Student: The target is a DUF1918 domain-containing protein from Pseudonocardiaceae, possibly just one domain of it.

Target sequence: MRAQAGDWLLVKGTIVGSPDELGQILEVRGRDGEPPFLVRWLRDDHKGLVFPGPDAVVLTAREKSAADERQRRQFERAQEEIRAHAAHIPAS

Starting minibinder, 93 residues: SAEMMAVAQIQKKYNKAWKAAVRLAALVRSPDLEALKRAYKNYKKKLKKFKASFEKHVKKGVLSEENKKSFRSDIKDLDETLRDIKEIIKARE

In silico complex, binder last:
């Protein structure tokens, strides 16, 4: 697993109902982009040194931006459907 | 990077709000009005939390004008959806 500063570390929840954890990689302390990573966690804003396990994924800044855009498109489609339904309400 | 962390924290709340809106979209054609009303209340709660997170970070002075404008546009869109669902519920009562 390799990363650079500015990338994101996503650690997937392993227990049903457990949230995924997202942090920004501040520094790469290993050789050639390898772990450990100094990570600033989104949930509580604390820093931790991480050797990521099999449940971790590195997202580049570009990949994170693309994922955010896909989420926005999902909301836009939902909003359009709701608005279209509301537009068919008869005037009283 | 303080701005990047603030944006990510606000977006986490935004994501919860829009996921609640997606659930509403699935329910507007459902005959179960009580399920629609429960999902509406949850959406309103998530939207309130998103707005609170945005205002908190505005007060901290960590957000660029571009990001503030973007989040205010998101709030406007979510408020429009809230109004639309309210009208759908009202028409069915």
């Amino acid at each position: 697993m390799r990363a650079q500063a500015g990338d994101w570390l996503l650690v997937k929840g392993t227990i049903v109902g457990s949230p995924d954890e997202l942090g920004q990689i501040l520094e790469v302390r290993g050789r050639d982009g390898e772990p450990p990573f100094l990570v600033r966690w989104l949930r509580d804003d604390h820093k931790g040194l991480v050797f990521p396990g099999p449940d971790a994924v590195v997202l580049t800044a570009r990949e994170k931006s693309a994922a955010d855009e896909r989420q926005r498109r999902q909301f836009e489609r939902a909003q359009e459907e709701i608005r279209a339904h509301a537009a068919h309400i008869p005037a009283s | 990077s303080a701005e990047m962390m603030a944006v990510a924290q606000i977006q986490k709340k935004y994501n919860k709000a829009w996921k609640a809106a997606v659930r509403l979209a699935a329910l507007v054609r459902s005959p179960d009005l009580e399920a629609l009303k429960r999902a509406y209340k949850n959406y309103k709660k998530k939207l309130k939390k998103f707005k609170a997170s945005f205002e908190k970070h505005v007060k901290k002075g960590v957000l660029s004008e571009e990001n503030k404008k973007s989040f205010r546009s998101d709030i406007k869109d979510l408020d429009e959806t809230l109004r639309d669902i309210k009208e759908i519920i009202k028409a069915r009562e």

Where does the binder sit?

Tutor: Its first and third helices lie along a target helix that includes F75, I82 and H85, and the first also reaches the target's W8 and L42. All structures and outcomes here are computed predictions, with no binding measured. Each candidate mutates the template, the best binder so far.

Student: Take Q11->V/Y14->F/V22->I. Q11 has no steady contact, Y14 grazes the target's R72 and F75, and V22 meets its A78. Does this candidate hold on more tightly?

Tutor: Seemingly not; its predicted grip loosens. No reliable pose emerges, so the cause is unclear.

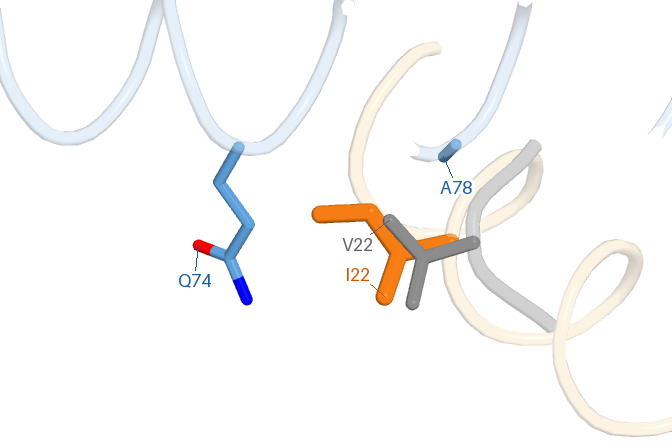
V22->I beside target Q74 and A78, with the old side chain gray, the new one orange and target residues blue. These views use one predicted model apiece and draw its polar contacts as dashes; a bond that most other predictions lack is treated as absent in the text.

Student: M5 rests on the target's R40 and L42, E80 pairs with its R83, and A91 touches its I89. Does M5->P/E80->L/A91->I disrupt association?

Tutor: Yes, predicted association is disrupted, and the pose is uncertain. Proline may strain the first helix, and leucine cannot keep the salt bridge.

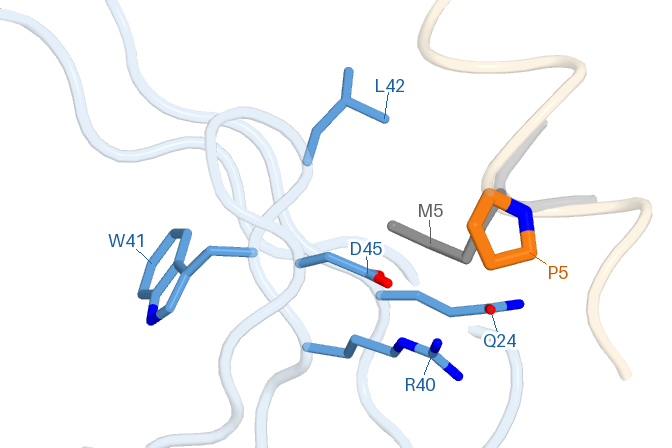
M5->P, laid onto the template's pose, near target R40, L42 and D45.

Student: S1 skims the target's Q24, A8 nestles against its W8 and L42, and I88 lies on its H85 and A86. Up, down or flat: how does S1->T/A8->S/I88->M affect binding?

Tutor: Sharply down in the prediction, with no dependable pose. Polar serine or flexible methionine may suit those nonpolar contacts poorly.

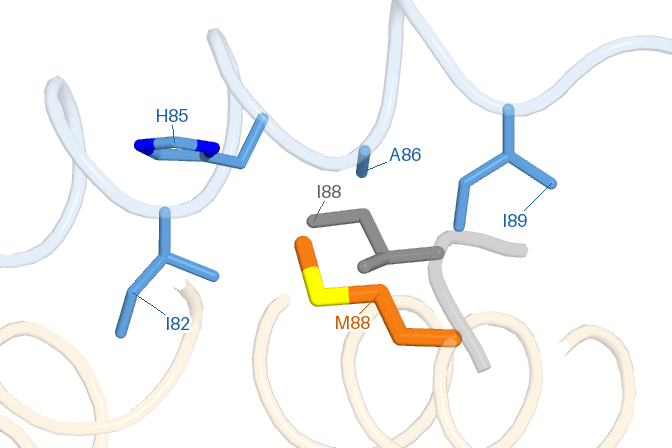
I88->M near target H85, A86 and I89.

Student: V28 touches the target's H85, and E87 brushes its I89. Does V28->I/E87->A tighten the hold?

Tutor: Seemingly not; the modelled grip stays similar. The larger I28 also reaches the target's E81 and I82, without evident benefit.

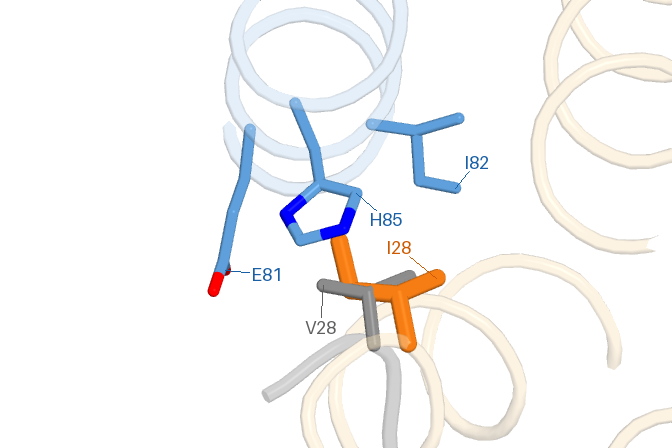
V28->I near target E81, I82 and H85.

Student: Does S1->H/A8->L/D77->L disrupt association? S1 is by the target's Q24 and A8 against its W8 and L42, while D77 touches its F75 and makes a backbone hydrogen bond with its Q79.

Tutor: Yes, association is predicted to suffer, and placement is unreliable. Leucine may crowd the space alanine fills, though the other mutations could contribute.

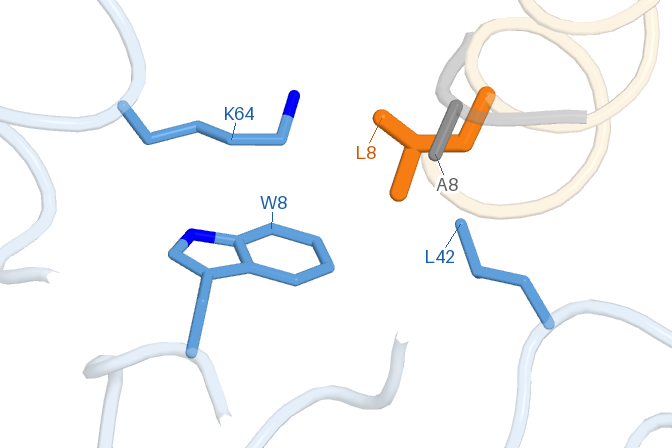
A8->L near target W8, L42 and K64.

Student: Up, down or flat for S1->N/A8->M/A25->F? S1 and A8 sit as before, and A25 faces the target's A78 and I82.

Tutor: Far down in predicted binding, without a trustworthy pose. Two closely buried alanines become bulky, plausibly pushing the partners apart.

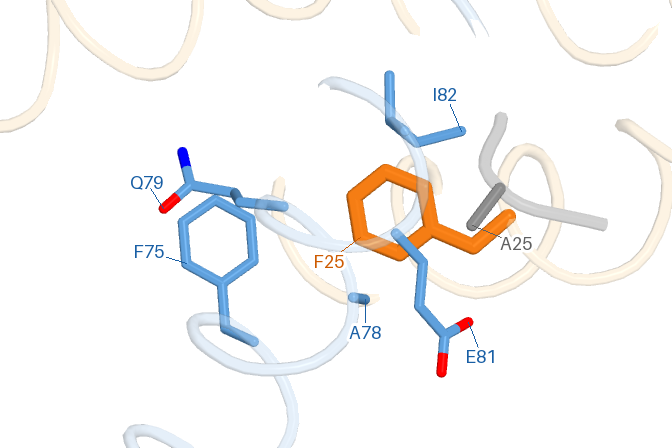
A25->F near target A78, E81 and I82.

Student: N15 grazes the target's Q71, while A21 and L78 both contact its F75. Does N15->H/A21->Y/L78->R hold more tightly?

Tutor: Seemingly not; the computed grip loosens and the pose is doubtful. Tyrosine and arginine may overcrowd the space around that target ring.

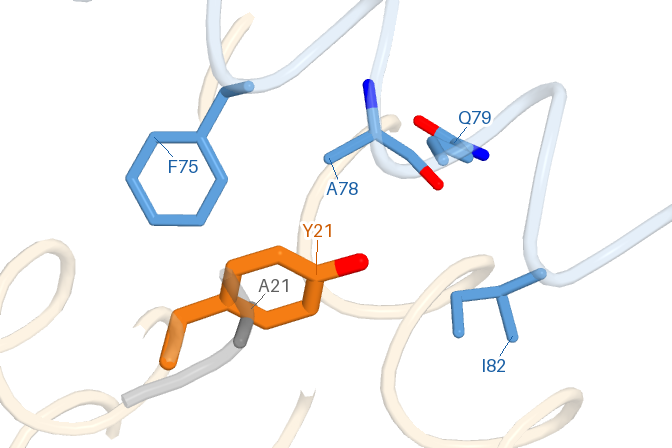
A21->Y near target F75, A78 and Q79.

Student: M5 lies on the target's R40 and L42, N15 is near its Q71, and D84 pairs with its R83 and touches its A86. Does M5->A/N15->F/D84->L disrupt association?

Tutor: No, predicted association is essentially unaffected. L84 covers the target's I82, R83 and A86, but A5 and F15 make only glancing contact, and the binder's D74 loses its salt bridge to target R72. Gains and losses may cancel.

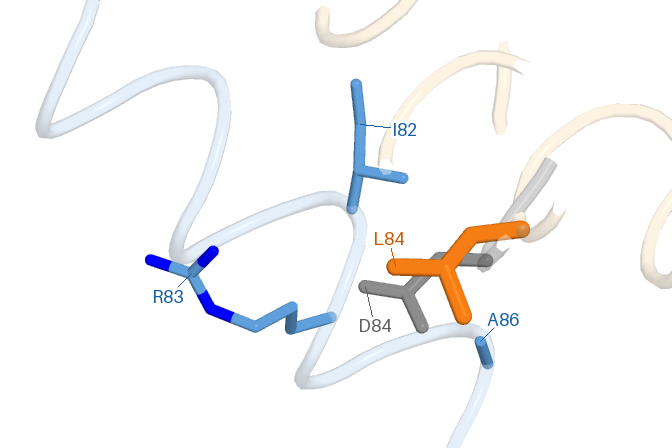
D84->L near target I82, R83 and A86.

Student: Up, down or flat for K12->E/Y14->F/D84->L? K12 skims the target's R43, Y14 its R72 and F75, and D84 bridges to its R83.

Tutor: Up, by prediction, and this becomes the template. F14 settles against the target's R72 and F75, L84 against its I82, R83 and A86, and E12 brushes its L42. Extra nonpolar contact may help, as may removing a positive charge near target R43. Both Y14->F and D84->L appear earlier without a gain, so neither earns sole credit.

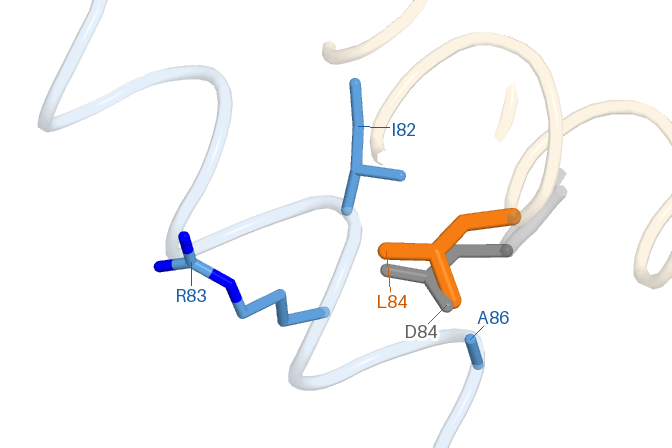
D84->L beside target I82, R83 and A86.

Student: V28 contacts the target's H85, including a backbone hydrogen bond, E87 grazes its I89, and R92 has no steady partner. Does V28->I/E87->A/R92->M grip more tightly?

Tutor: Seemingly not; the predicted hold is similar. I28 adds target I82 but lacks the hydrogen bond, while A87 and M92 stay peripheral, so little changes overall.

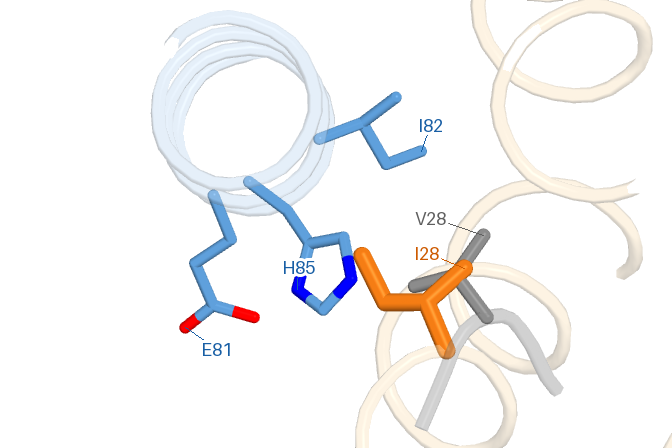
V28->I beside target E81, I82 and H85.

Student: Does V28->I/L78->D/R92->M disrupt association? V28 and R92 are as just described, and L78 leans on the target's F75.

Tutor: No, predicted association is promoted, and all three enter the template. I28 reaches target I82 and keeps the hydrogen bond, D78 still touches target F75, and M92 stays free. The binder's N15 switches its hydrogen bond from target Q71 to D68, W18 gains target R72, and K19 gains target Q71, while F14 withdraws. Comparison with the previous candidate points to L78->D, though E87 also differs. Perhaps a shorter side chain lets the helices settle differently.

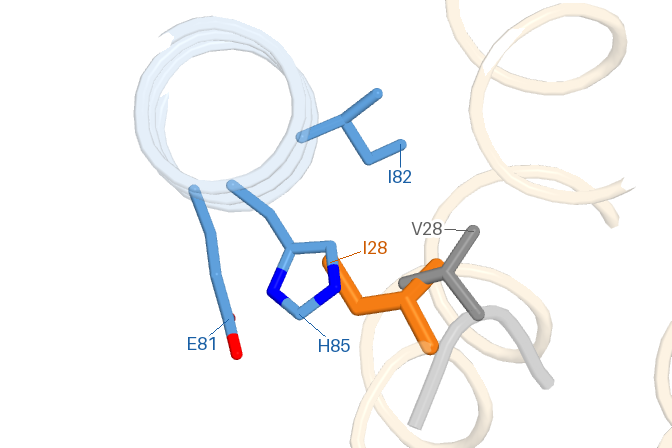
V28->I with target E81, I82 and H85.

Student: Q11 grazes the target's D68, I28 meets its I82 and H85, and I88 spans its H85, A86 and I89. Up, down or flat for Q11->F/I28->Y/I88->K?

Tutor: Steeply down, as modelled. F11 and Y28 widen their contacts, but K88 has no steady ones, and the gains at binder N15, W18 and K19 vanish. Putting a charge in a nonpolar contact is a likely cost, though the aromatics may also displace the binder.

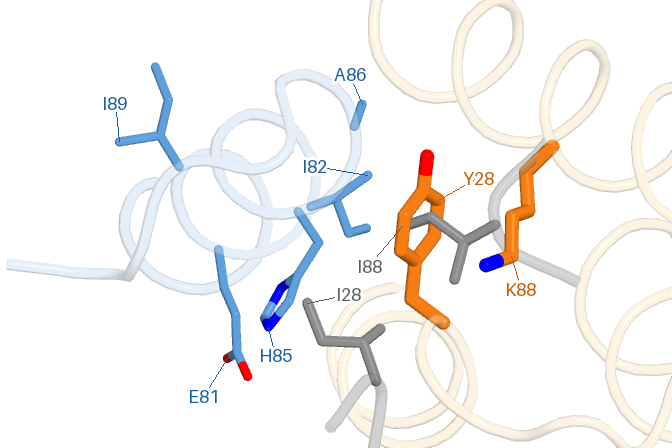
I28->Y/I88->K near target I82, H85, A86 and I89.

Student: F14 now only brushes the target's R72, and I85 sits against its I82. Does F14->L/I85->V hold more tightly?

Tutor: Seemingly yes, in the prediction, and both join the template. L14 has no steady contact, V85 keeps target I82, and the binder's T81 gains target F75. Smaller side chains may permit a closer fit, though the contacts explain little.

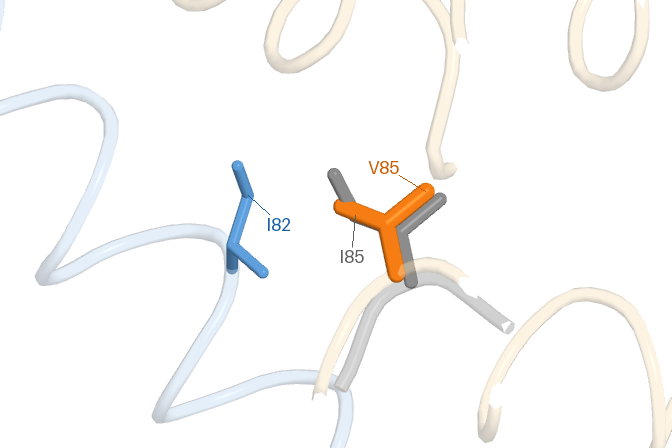
I85->V beside target I82.

Student: E12 now touches the target's L22 and L42 and pairs with its K64, though close to its like-charged D68. V22 meets target Q74, and E87 skims target I89. Does E12->D/V22->M/E87->N disrupt association?

Tutor: No, predicted association is about the same. The shorter D12 keeps only target L42, M22 adds target Q71, and N87 remains marginal. Losing both the attraction and the repulsion at position 12 may even out.

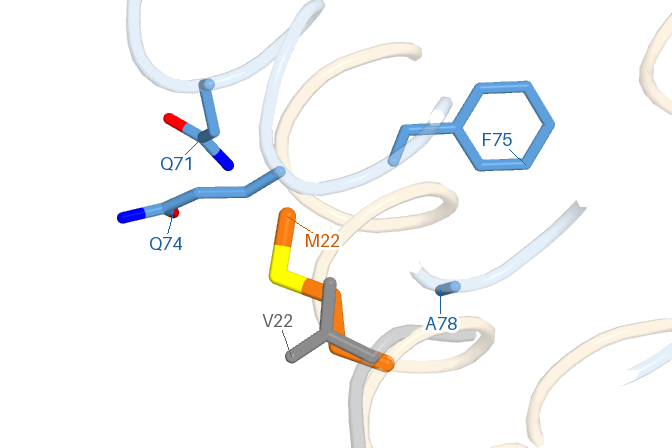
V22->M near target Q71, Q74 and F75.

Student: K16 grazes the target's P19, D77 and T81 hydrogen-bond with its Q79, and T81 also touches its F75. Up, down or flat for K16->W/D77->N/T81->I?

Tutor: Flat, by prediction. W16 lies on target P19 and I81 on target F75, Q79 and I82. Both hydrogen bonds go, as does the salt bridge from binder E12, though binder E80 now bonds to target Q79. Nonpolar gains apparently offset polar losses.

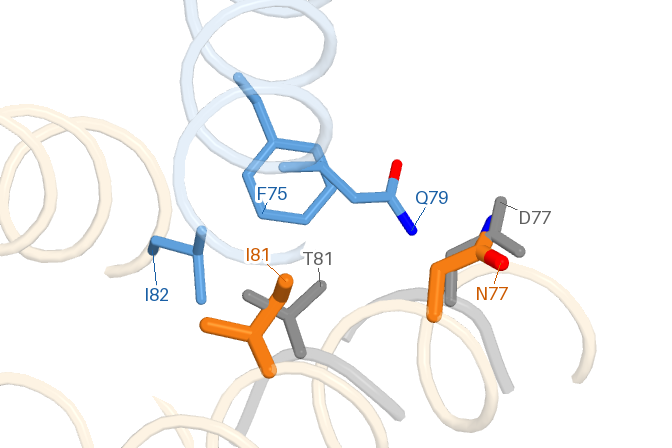
D77->N/T81->I near target F75, Q79 and I82.

Student: A8 fits against the target's W8 and L42, E12 contacts its L22, L42 and K64, and K19 rests on its Q71. Does A8->L/E12->K/K19->L hold more tightly?

Tutor: Seemingly not; the predicted grip loosens greatly. L8 keeps alanine's partners, K12 only skims the target's D20, E21 and R43, and L19 loses contact. Charge reversal forfeits the bridge to target K64, and leucine may again crowd position 8.

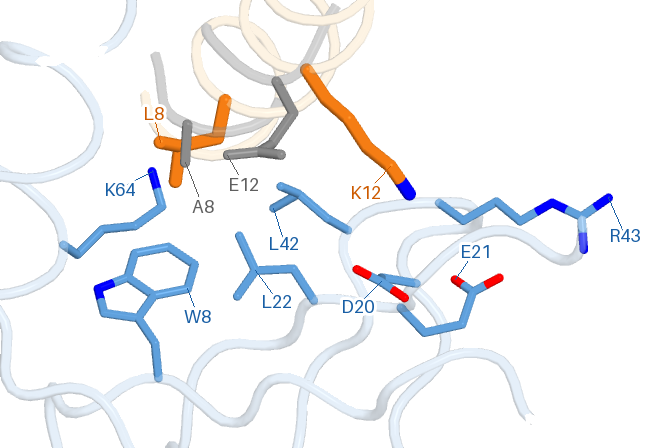
A8->L/E12->K near target W8, L22, L42 and K64.

Student: Which design comes out best?

Tutor: The template carrying K12->E/Y14->L/V28->I/L78->D/D84->L/I85->V/R92->M. It is predicted to bind far better than the start, with a confidently modelled interface.

Final sequence: SAEMMAVAQIQEKLNKAWKAAVRLAALIRSPDLEALKRAYKNYKKKLKKFKASFEKHVKKGVLSEENKKSFRSDIKDDDETLRLVKEIIKAME

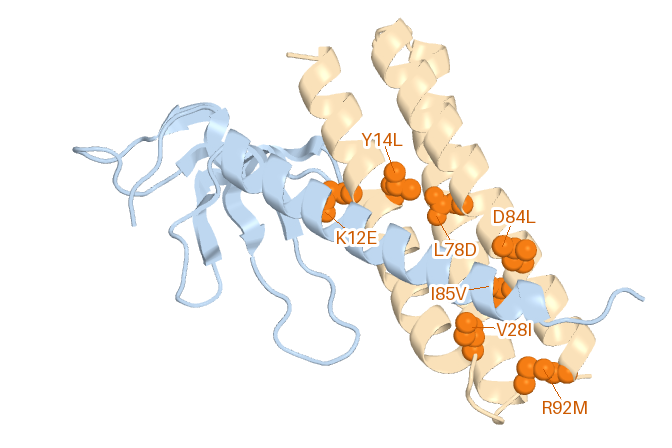
The final complex, with the target pale blue, the binder pale orange and side chains that differ from the start as orange spheres.

Student: What does this target want from a binder?

Tutor: The predictions favor a close fit along its helix. Binder W18, A21, D78 and T81 surround target F75, while A25 and the aliphatic I28, L84, V85 and I88 cover the stretch from target A78 to I89. Binder M5 and A8 meet target L42, with A8 also against target W8.

Polar partners line the edges: binder E12 for target K64, N15 for D68, D74 for R72, T81 for Q79 and E80 for R83. Some appear exchangeable for nonpolar contact, and an acid at 12 looks preferable to lysine.

The predictions favor keeping alanine at binder positions 8, 21 and 25 and isoleucine at 88, since every candidate changing them fares worse, though always alongside other mutations. Avoid bulk at those alanines, a charge at 88 and proline in the first helix, and do not assume that more contact means a better fit.